# Mutating a minibinder against a Spiroplasma PTS component

The target is the N-acetylglucosamine-specific IIC component of a Spiroplasma PTS system, possibly just one domain of it.

Target sequence: MAESIVDIVKIDNILKVENCSTRLRLTVKNNKDGIEDKDLKALGIYGIKRLGDQGLQLIIGTDVEHVANEVQTLFLINEKNTNMNKKET

Starting binder: SEAEKIAELLMKLSDDEGVEILRRIVEEYPEEAREIIIEIFKKYLKKGGDPEKFMKILNMMVGIAFDKDPDDEELDRLLNEAERIYAEVKRQQ

Modelled complex:
Amino acid sequence: MAESIVDIVKIDNILKVENCSTRLRLTVKNNKDGIEDKDLKALGIYGIKRLGDQGLQLIIGTDVEHVANEVQTLFLINEKNTNMNKKET
Amino acid sequence: SEAEKIAELLMKLSDDEGVEILRRIVEEYPEEAREIIIEIFKKYLKKGGDPEKFMKILNMMVGIAFDKDPDDEELDRLLNEAERIYAEVKRQQ
């Protein structure tokens, strides 16, 4: 699930990853472009809520912590690779 | 009490039937629904109901409601409060 969410939302679009007991809470650069509710719901997400232009909440259910940990891992790996590339150049 | 009767029904019903019950509560009592559903959840847990089943039913109902009114603050507060109760139950287990 986490990889599919990242494929839709795009890893470079993600600024912050959090969760509560049933919701994945993303802060993103843009919560609309290329992010279709139908594509997210096809993954088994119960509901989508957008907050302003940068808030994106996905109702995953009670297994959300595992999903959030995987998304956070992908986010941190991508951020470290980006920072290493900048320092080398 | 009415909340106890509904809690007992939710322990036995299918997920879709449970969603319909909660949806009707929100429709018929929009200003009181959060308090009513939270009371039902507390009674459900007291009777030994599965917290995972209740949260699934609630997530399904709220997800459907957000399709029609994504800015419904009372549904957001309901979900927040139910999540806090669920987290407390999980910590005790």

The structures here are computed rather than measured, so read every effect on binding as a prediction.

Design 1. Taken together, M60W, L79D, E83H and Y86S are predicted to strongly disfavor binding. In the starting binder, our first incumbent, E83 forms a salt bridge with target R23 and hydrogen bonds with target S21 and T22. Binder L79 rests against target R23, M60 against Y46, and Y86 against S21 and T62. The variant cannot be placed reliably, so its own contacts are unknown.

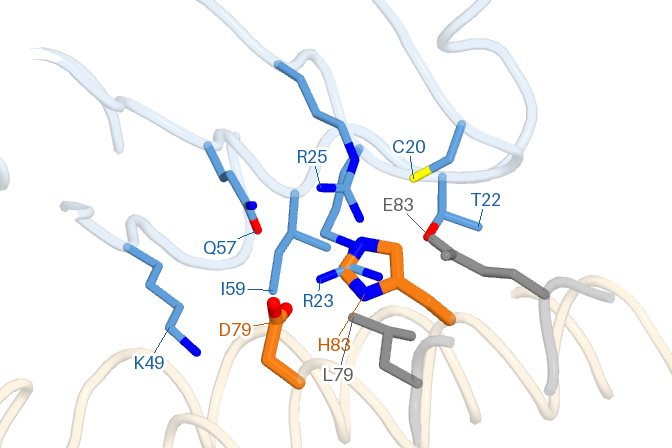
E83H and L79D on the earlier pose near target T22 and R23, with old side chains gray, new ones orange and target residues blue. Each close-up shows one of several predicted models, with close polar atoms joined by dashes; the text goes by what most predictions agree on, which may be fewer bonds.

Design 2. In the E52A, V62I, N80V, Y86F variant, the binder's predicted hold is weaker. The incumbent's E52 hydrogen-bonds to target T62, and its N80 to target R23. Alanine and valine side chains cannot do this, a plausible cost, though no dependable pose emerges to confirm it.

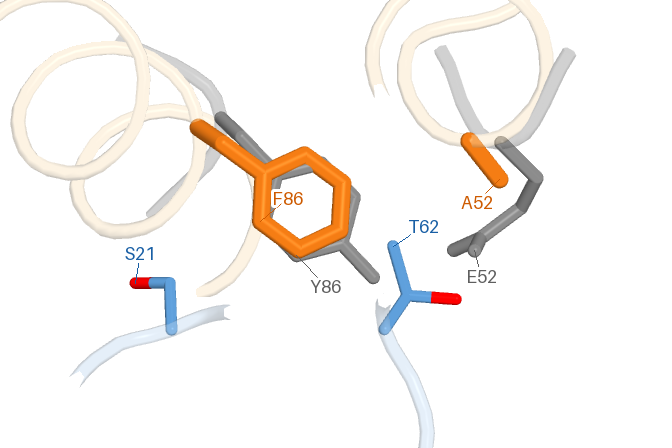
Y86F and E52A beside target S21 and T62.

Design 3. The model suggests that N59L with F66E leaves affinity lower than before. Binder N59 hydrogen-bonds to target T22 while nestling against Y46 and I59, and binder F66 lies on target K49 and I59. The new pose is uncertain, but swapping an amide for a hydrocarbon and a ring for an acid could upset either patch.

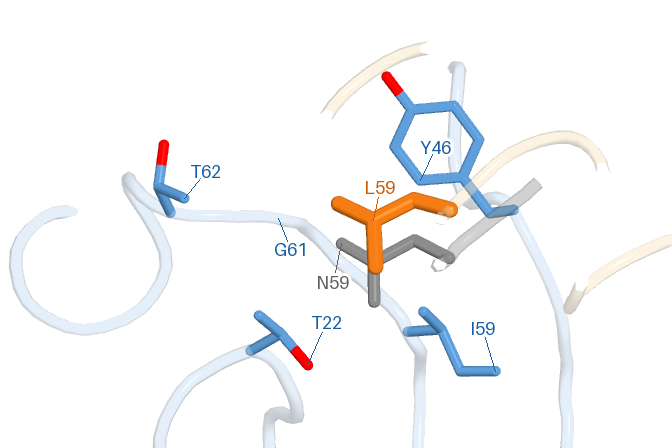
N59L among target T22, Y46 and I59.

Design 4. Given P70S and E83L, the variant is expected to roughly equal the incumbent, which stays. Leucine gives up the glutamate's polar bonds and leans on target T22 and T62, while binder position 70 still only grazes target K49. The binder shifts: its E52 leaves target T62 and its N59 stops packing on T22, but its F66 reaches target R23 and Q57, and its D67 hydrogen-bonds to the target I48 backbone. These gains may offset the losses.

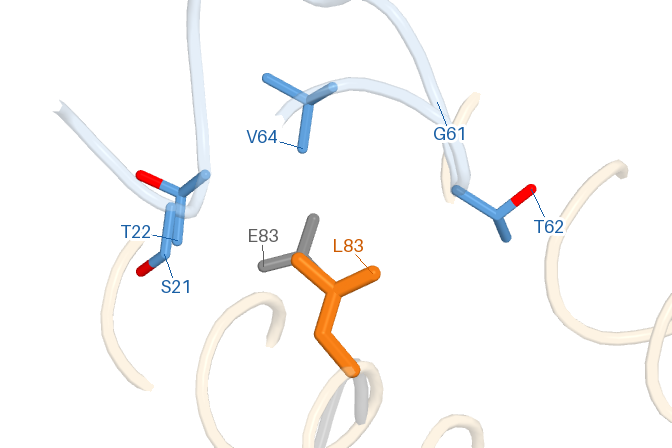
E83L near target S21, T22 and T62, with the old binder laid onto the new pose.

Design 5. Predicted binding strength for the E52P, V62A, N80D, E83L variant is far lower than for the incumbent. The mutations remove the binder's E52 and E83 side-chain bonds and put proline, a poor helix former, into helix 4. With no trustworthy pose, the blame cannot be divided.

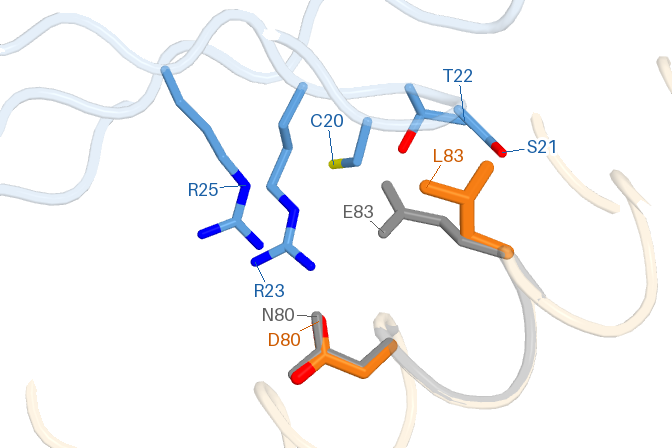
E83L and N80D on the earlier pose, near target T22, R23 and R25.

Design 6. Taken as a pair, N59M and P70G appear to disfavor binding in the model. Methionine lacks the amide that binder N59 offers target T22, and glycine may loosen a loop that skims target K49. Both are guesses, since the binding position is unresolved.

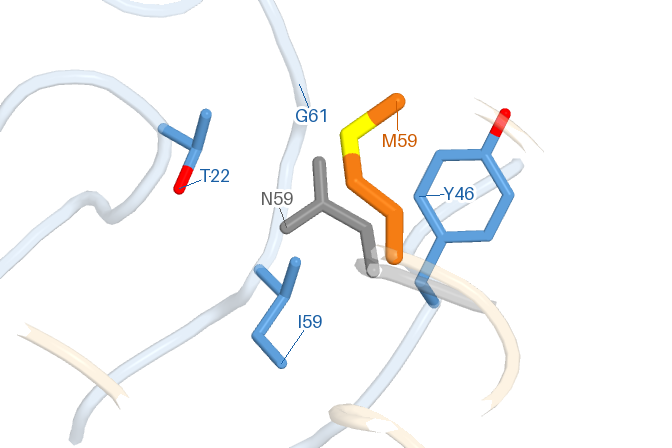
N59M beside target T22, Y46 and I59.

Design 7. In the G63R, D76N, L79I, Y86Q variant, the modeled hold on the target is much weaker. Binder G63 sits close to target K41, Y46, G47 and I59, where arginine may be too bulky. D76N also neutralizes salt bridges to target R23 and K49. No credible pose separates these effects.

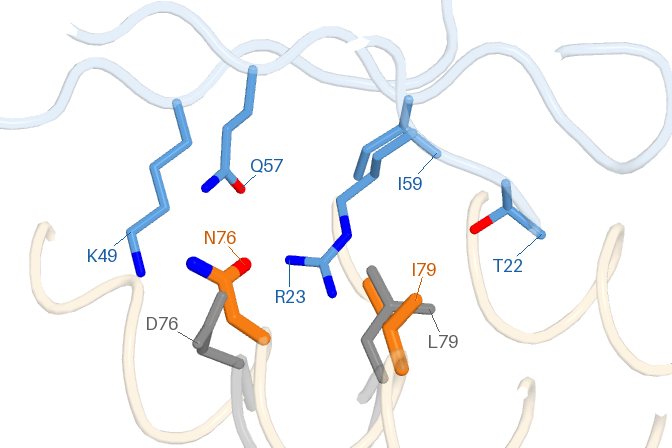
D76N and L79I on the earlier pose, near target R23, K49 and I59.

Design 8. The model suggests that F66Y with E83L leaves affinity far lower than before, with no clear docking position. E83L was tolerated alongside P70S, so suspicion falls on the hydroxyl added to the binder ring that meets target K49 and I59. Still, neither mutation is tested alone.

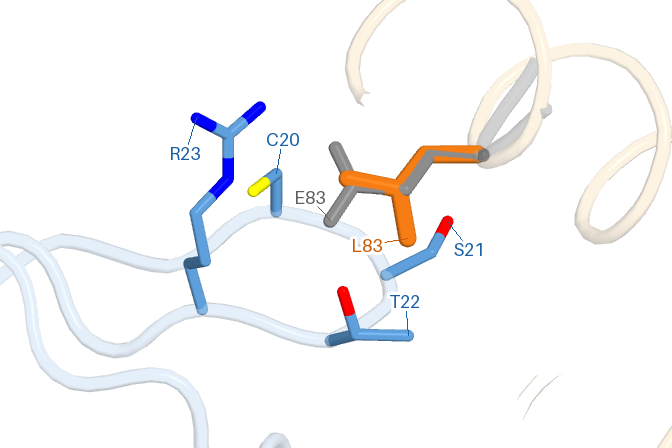
E83L on the earlier pose, beside target S21, T22 and R23.

Design 9. Given M55Y, M60E, N80D and E83R, the variant is expected to fall far short of the incumbent. Binder M55 and M60 supply flexible, nonpolar contact with target T62 and Y46, respectively. E83R replaces the acidic partner of target R23 with a like charge. Repulsion is plausible, though the pose is too uncertain to show it.

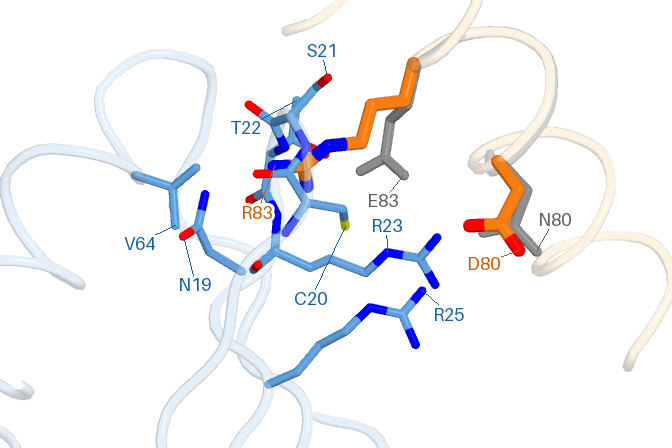
E83R and N80D on the earlier pose, near target T22, R23 and R25.

Design 10. Computed binding strength for the G63I, D76I, N80Y, E83R variant is far below the incumbent's. Binder D76, N80 and E83 all make polar bonds to target R23, and all are replaced at once, while isoleucine may crowd the target at binder position 63. The variant finds no convincing placement.

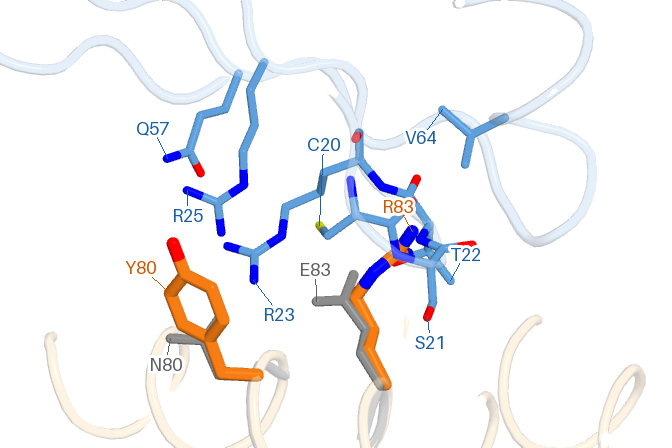
E83R and N80Y on the earlier pose, near target R23, R25 and Q57.

Design 11. Taken together, D76Q, E83R, Y86F and A87I are predicted to hurt binding badly. Again the binder loses its acids facing target R23, and now also gains bulk where A87 brushes target S21. The pose is unreliable, but every design carrying E83R has fared poorly, consistent with a charge mismatch.

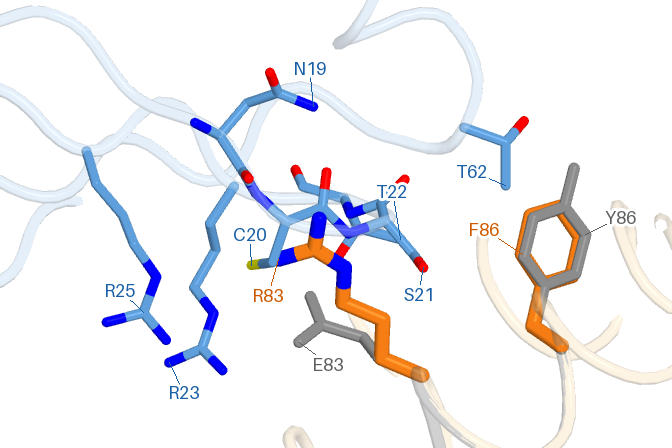
E83R and Y86F on the earlier pose, near target S21, R23 and T62.

Design 12. In the E52S, F66M, Y86T, A87L variant, the predicted hold is much weaker. Serine and threonine are shorter than binder E52 and Y86 and may no longer reach target T62. Without a firm pose, methionine's effect near target K49 is unknown.

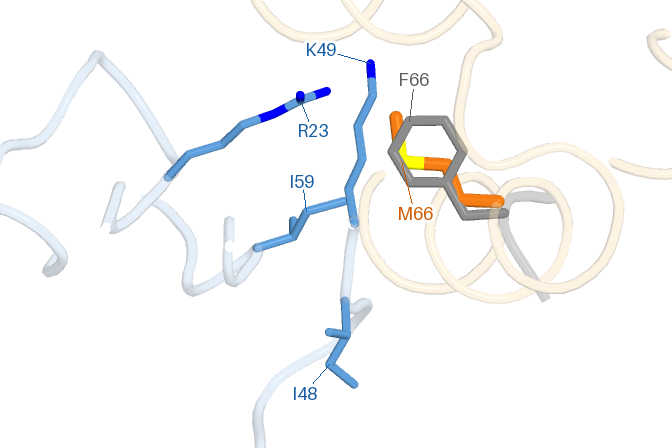
F66M near target R23, K49 and I59.

Design 13. The model suggests that M55L, K56R, D67G and Y86R leave affinity far lower than before. Glycine removes the salt bridge from binder D67 to target K41 and may destabilize helix 4. Binder M55 and Y86, both touching target T62, change too, and no reliable complex singles out a cause.

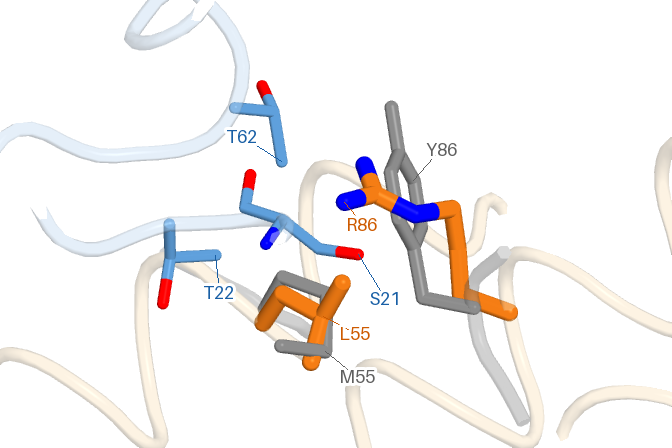
Y86R and M55L on the earlier pose, beside target S21, T22 and T62.

Design 14. Given N59Q and V62A, the variant is expected to trail the incumbent by a wide margin, and its placement is doubtful. Glutamine keeps the amide but lengthens it, perhaps too much for the space beside target T22 and Y46. Alanine also trims a binder side chain that lightly touches target I59.

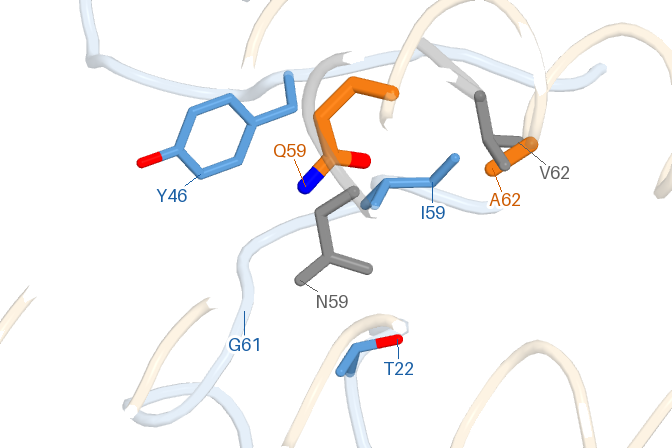
N59Q and V62A near target T22, Y46 and I59.

Design 15. Binding strength for the F66W, Y86K variant is predicted to be far lower than for the incumbent. Tryptophan enlarges the ring against target K49 and I59, while lysine removes the ring against target S21 and T62. Either could matter, as no pose is well supported.

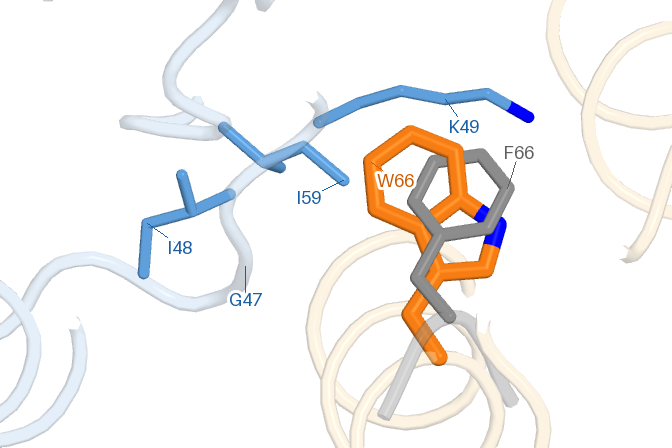
F66W beside target I48, K49 and I59.

Design 16. Taken as a pair, D72S and D76M are predicted to favor binding, and this becomes the incumbent. Methionine trades the salt bridges to target R23 and K49 for packing on K49, whose long hydrocarbon stem can suit a nonpolar neighbor. Binder S72, like the aspartate before it, only brushes that lysine. The binder's P70 backbone gains a hydrogen bond to target K49, while its E83 backbone loses one to target S21. The salt bridges from position 76 seem dispensable here.

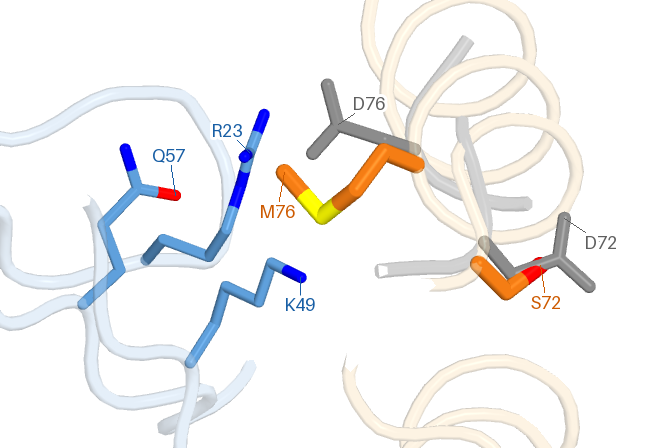
D76M and D72S near target R23, K49 and Q57.

Design 17. In the D71Y, M76E variant, the modeled hold is weaker than the new incumbent's. Glutamate still lies against target K49 and adds a hydrogen bond to target Q57, but forms no salt bridge. Binder Y71 only skims target K49 and R50. The contacts do not explain the drop, though partly burying an unpaired charge could contribute.

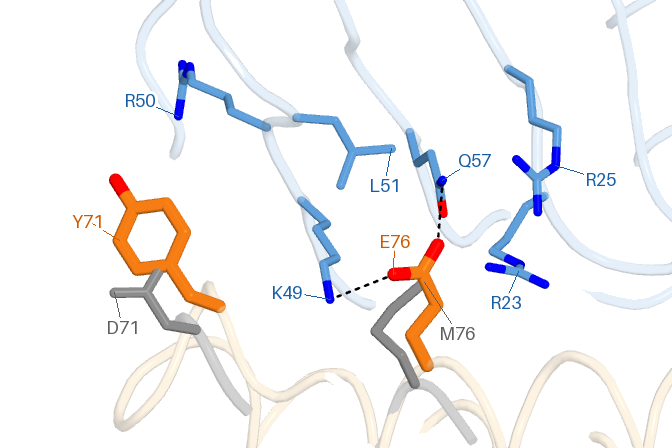
M76E and D71Y near target K49, R50 and Q57.

Design 18. The model suggests that D16E, I64A, F66L and A87E leave affinity far higher than before, and all are carried forward. Where alanine hardly reached target S21, binder E87 hydrogen-bonds and packs against it. The smaller L66 keeps target K49 but lets go of I59. Binder position 64 still grazes target Y46, and position 16 makes no lasting contact. The binder's S72 backbone now bonds to target K49 and its M76 packs on R23, although its E83 loses a bond to the target T22 backbone. The fit may be better overall, but no single mutation can take the credit.

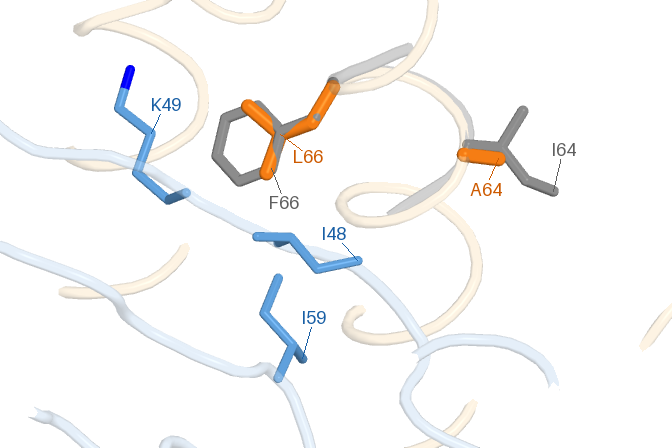
F66L and I64A, with target I48, K49 and I59.

Design 19. Given V19A, E52D, M76T and N80D, the variant is expected to fall short of the incumbent. Binder D80 turns a hydrogen bond with target R23 into salt bridges with R23 and R25. However, the shorter D52 loses its bond and packing with target T62, and binder T76 scarcely reaches target R23 and K49. Binder position 19 stays off the interface. The lost reach may outweigh the new charge pairing.

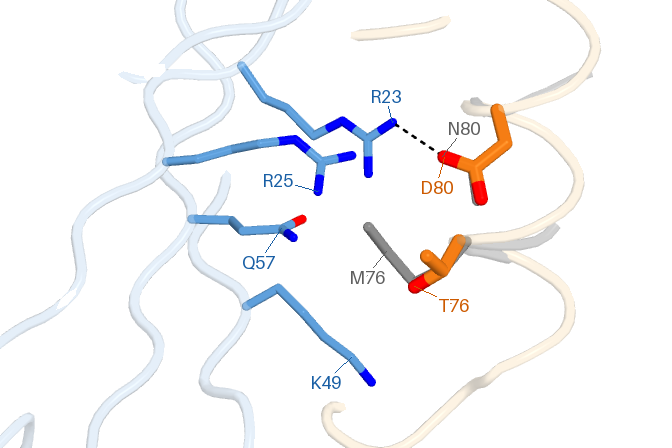
M76T and N80D near target R23, R25 and K49.

The best binder overall is design 18, carrying D16E, I64A, F66L, D72S, D76M and A87E. It is predicted to bind far better than the start, with a confidently modeled interface.

Final binder: SEAEKIAELLMKLSDEEGVEILRRIVEEYPEEAREIIIEIFKKYLKKGGDPEKFMKILNMMVGAALDKDPDSEELMRLLNEAERIYEEVKRQQ

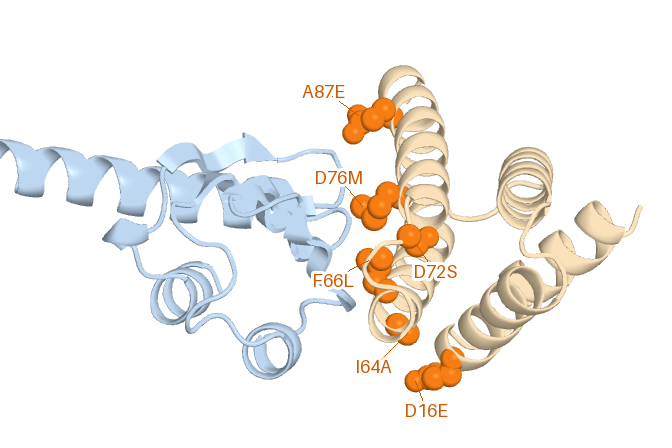
The final complex, with the target pale blue, the binder pale orange and side chains that differ from the start as orange spheres.

What does this target want? The predictions favor polar partners for its S21, T22 and R23, supplied by N80, E83 and E87 on the binder's helix 5. Around the stems of target R23 and K49, they favor nonpolar side chains, the binder's L66, M76 and L79, with backbone hydrogen bonds to K49 from loop positions 70 and 72. Binder E52, M55 and Y86 cover target T62, binder N59 and M60 meet target Y46, and binder D67 pairs with target K41, despite sitting near the target's like-charged D37.

The predictions discourage arginine at binder position 83, bulk at 63, larger rings at 66, shorter side chains at 52, and replacing N59 or Y86. Each warning comes from combined mutations, often with uncertain poses, so treat it as a tendency. Salt bridges alone are a poor guide: the favored binder gives up those at position 76 and packs against the same target residues instead.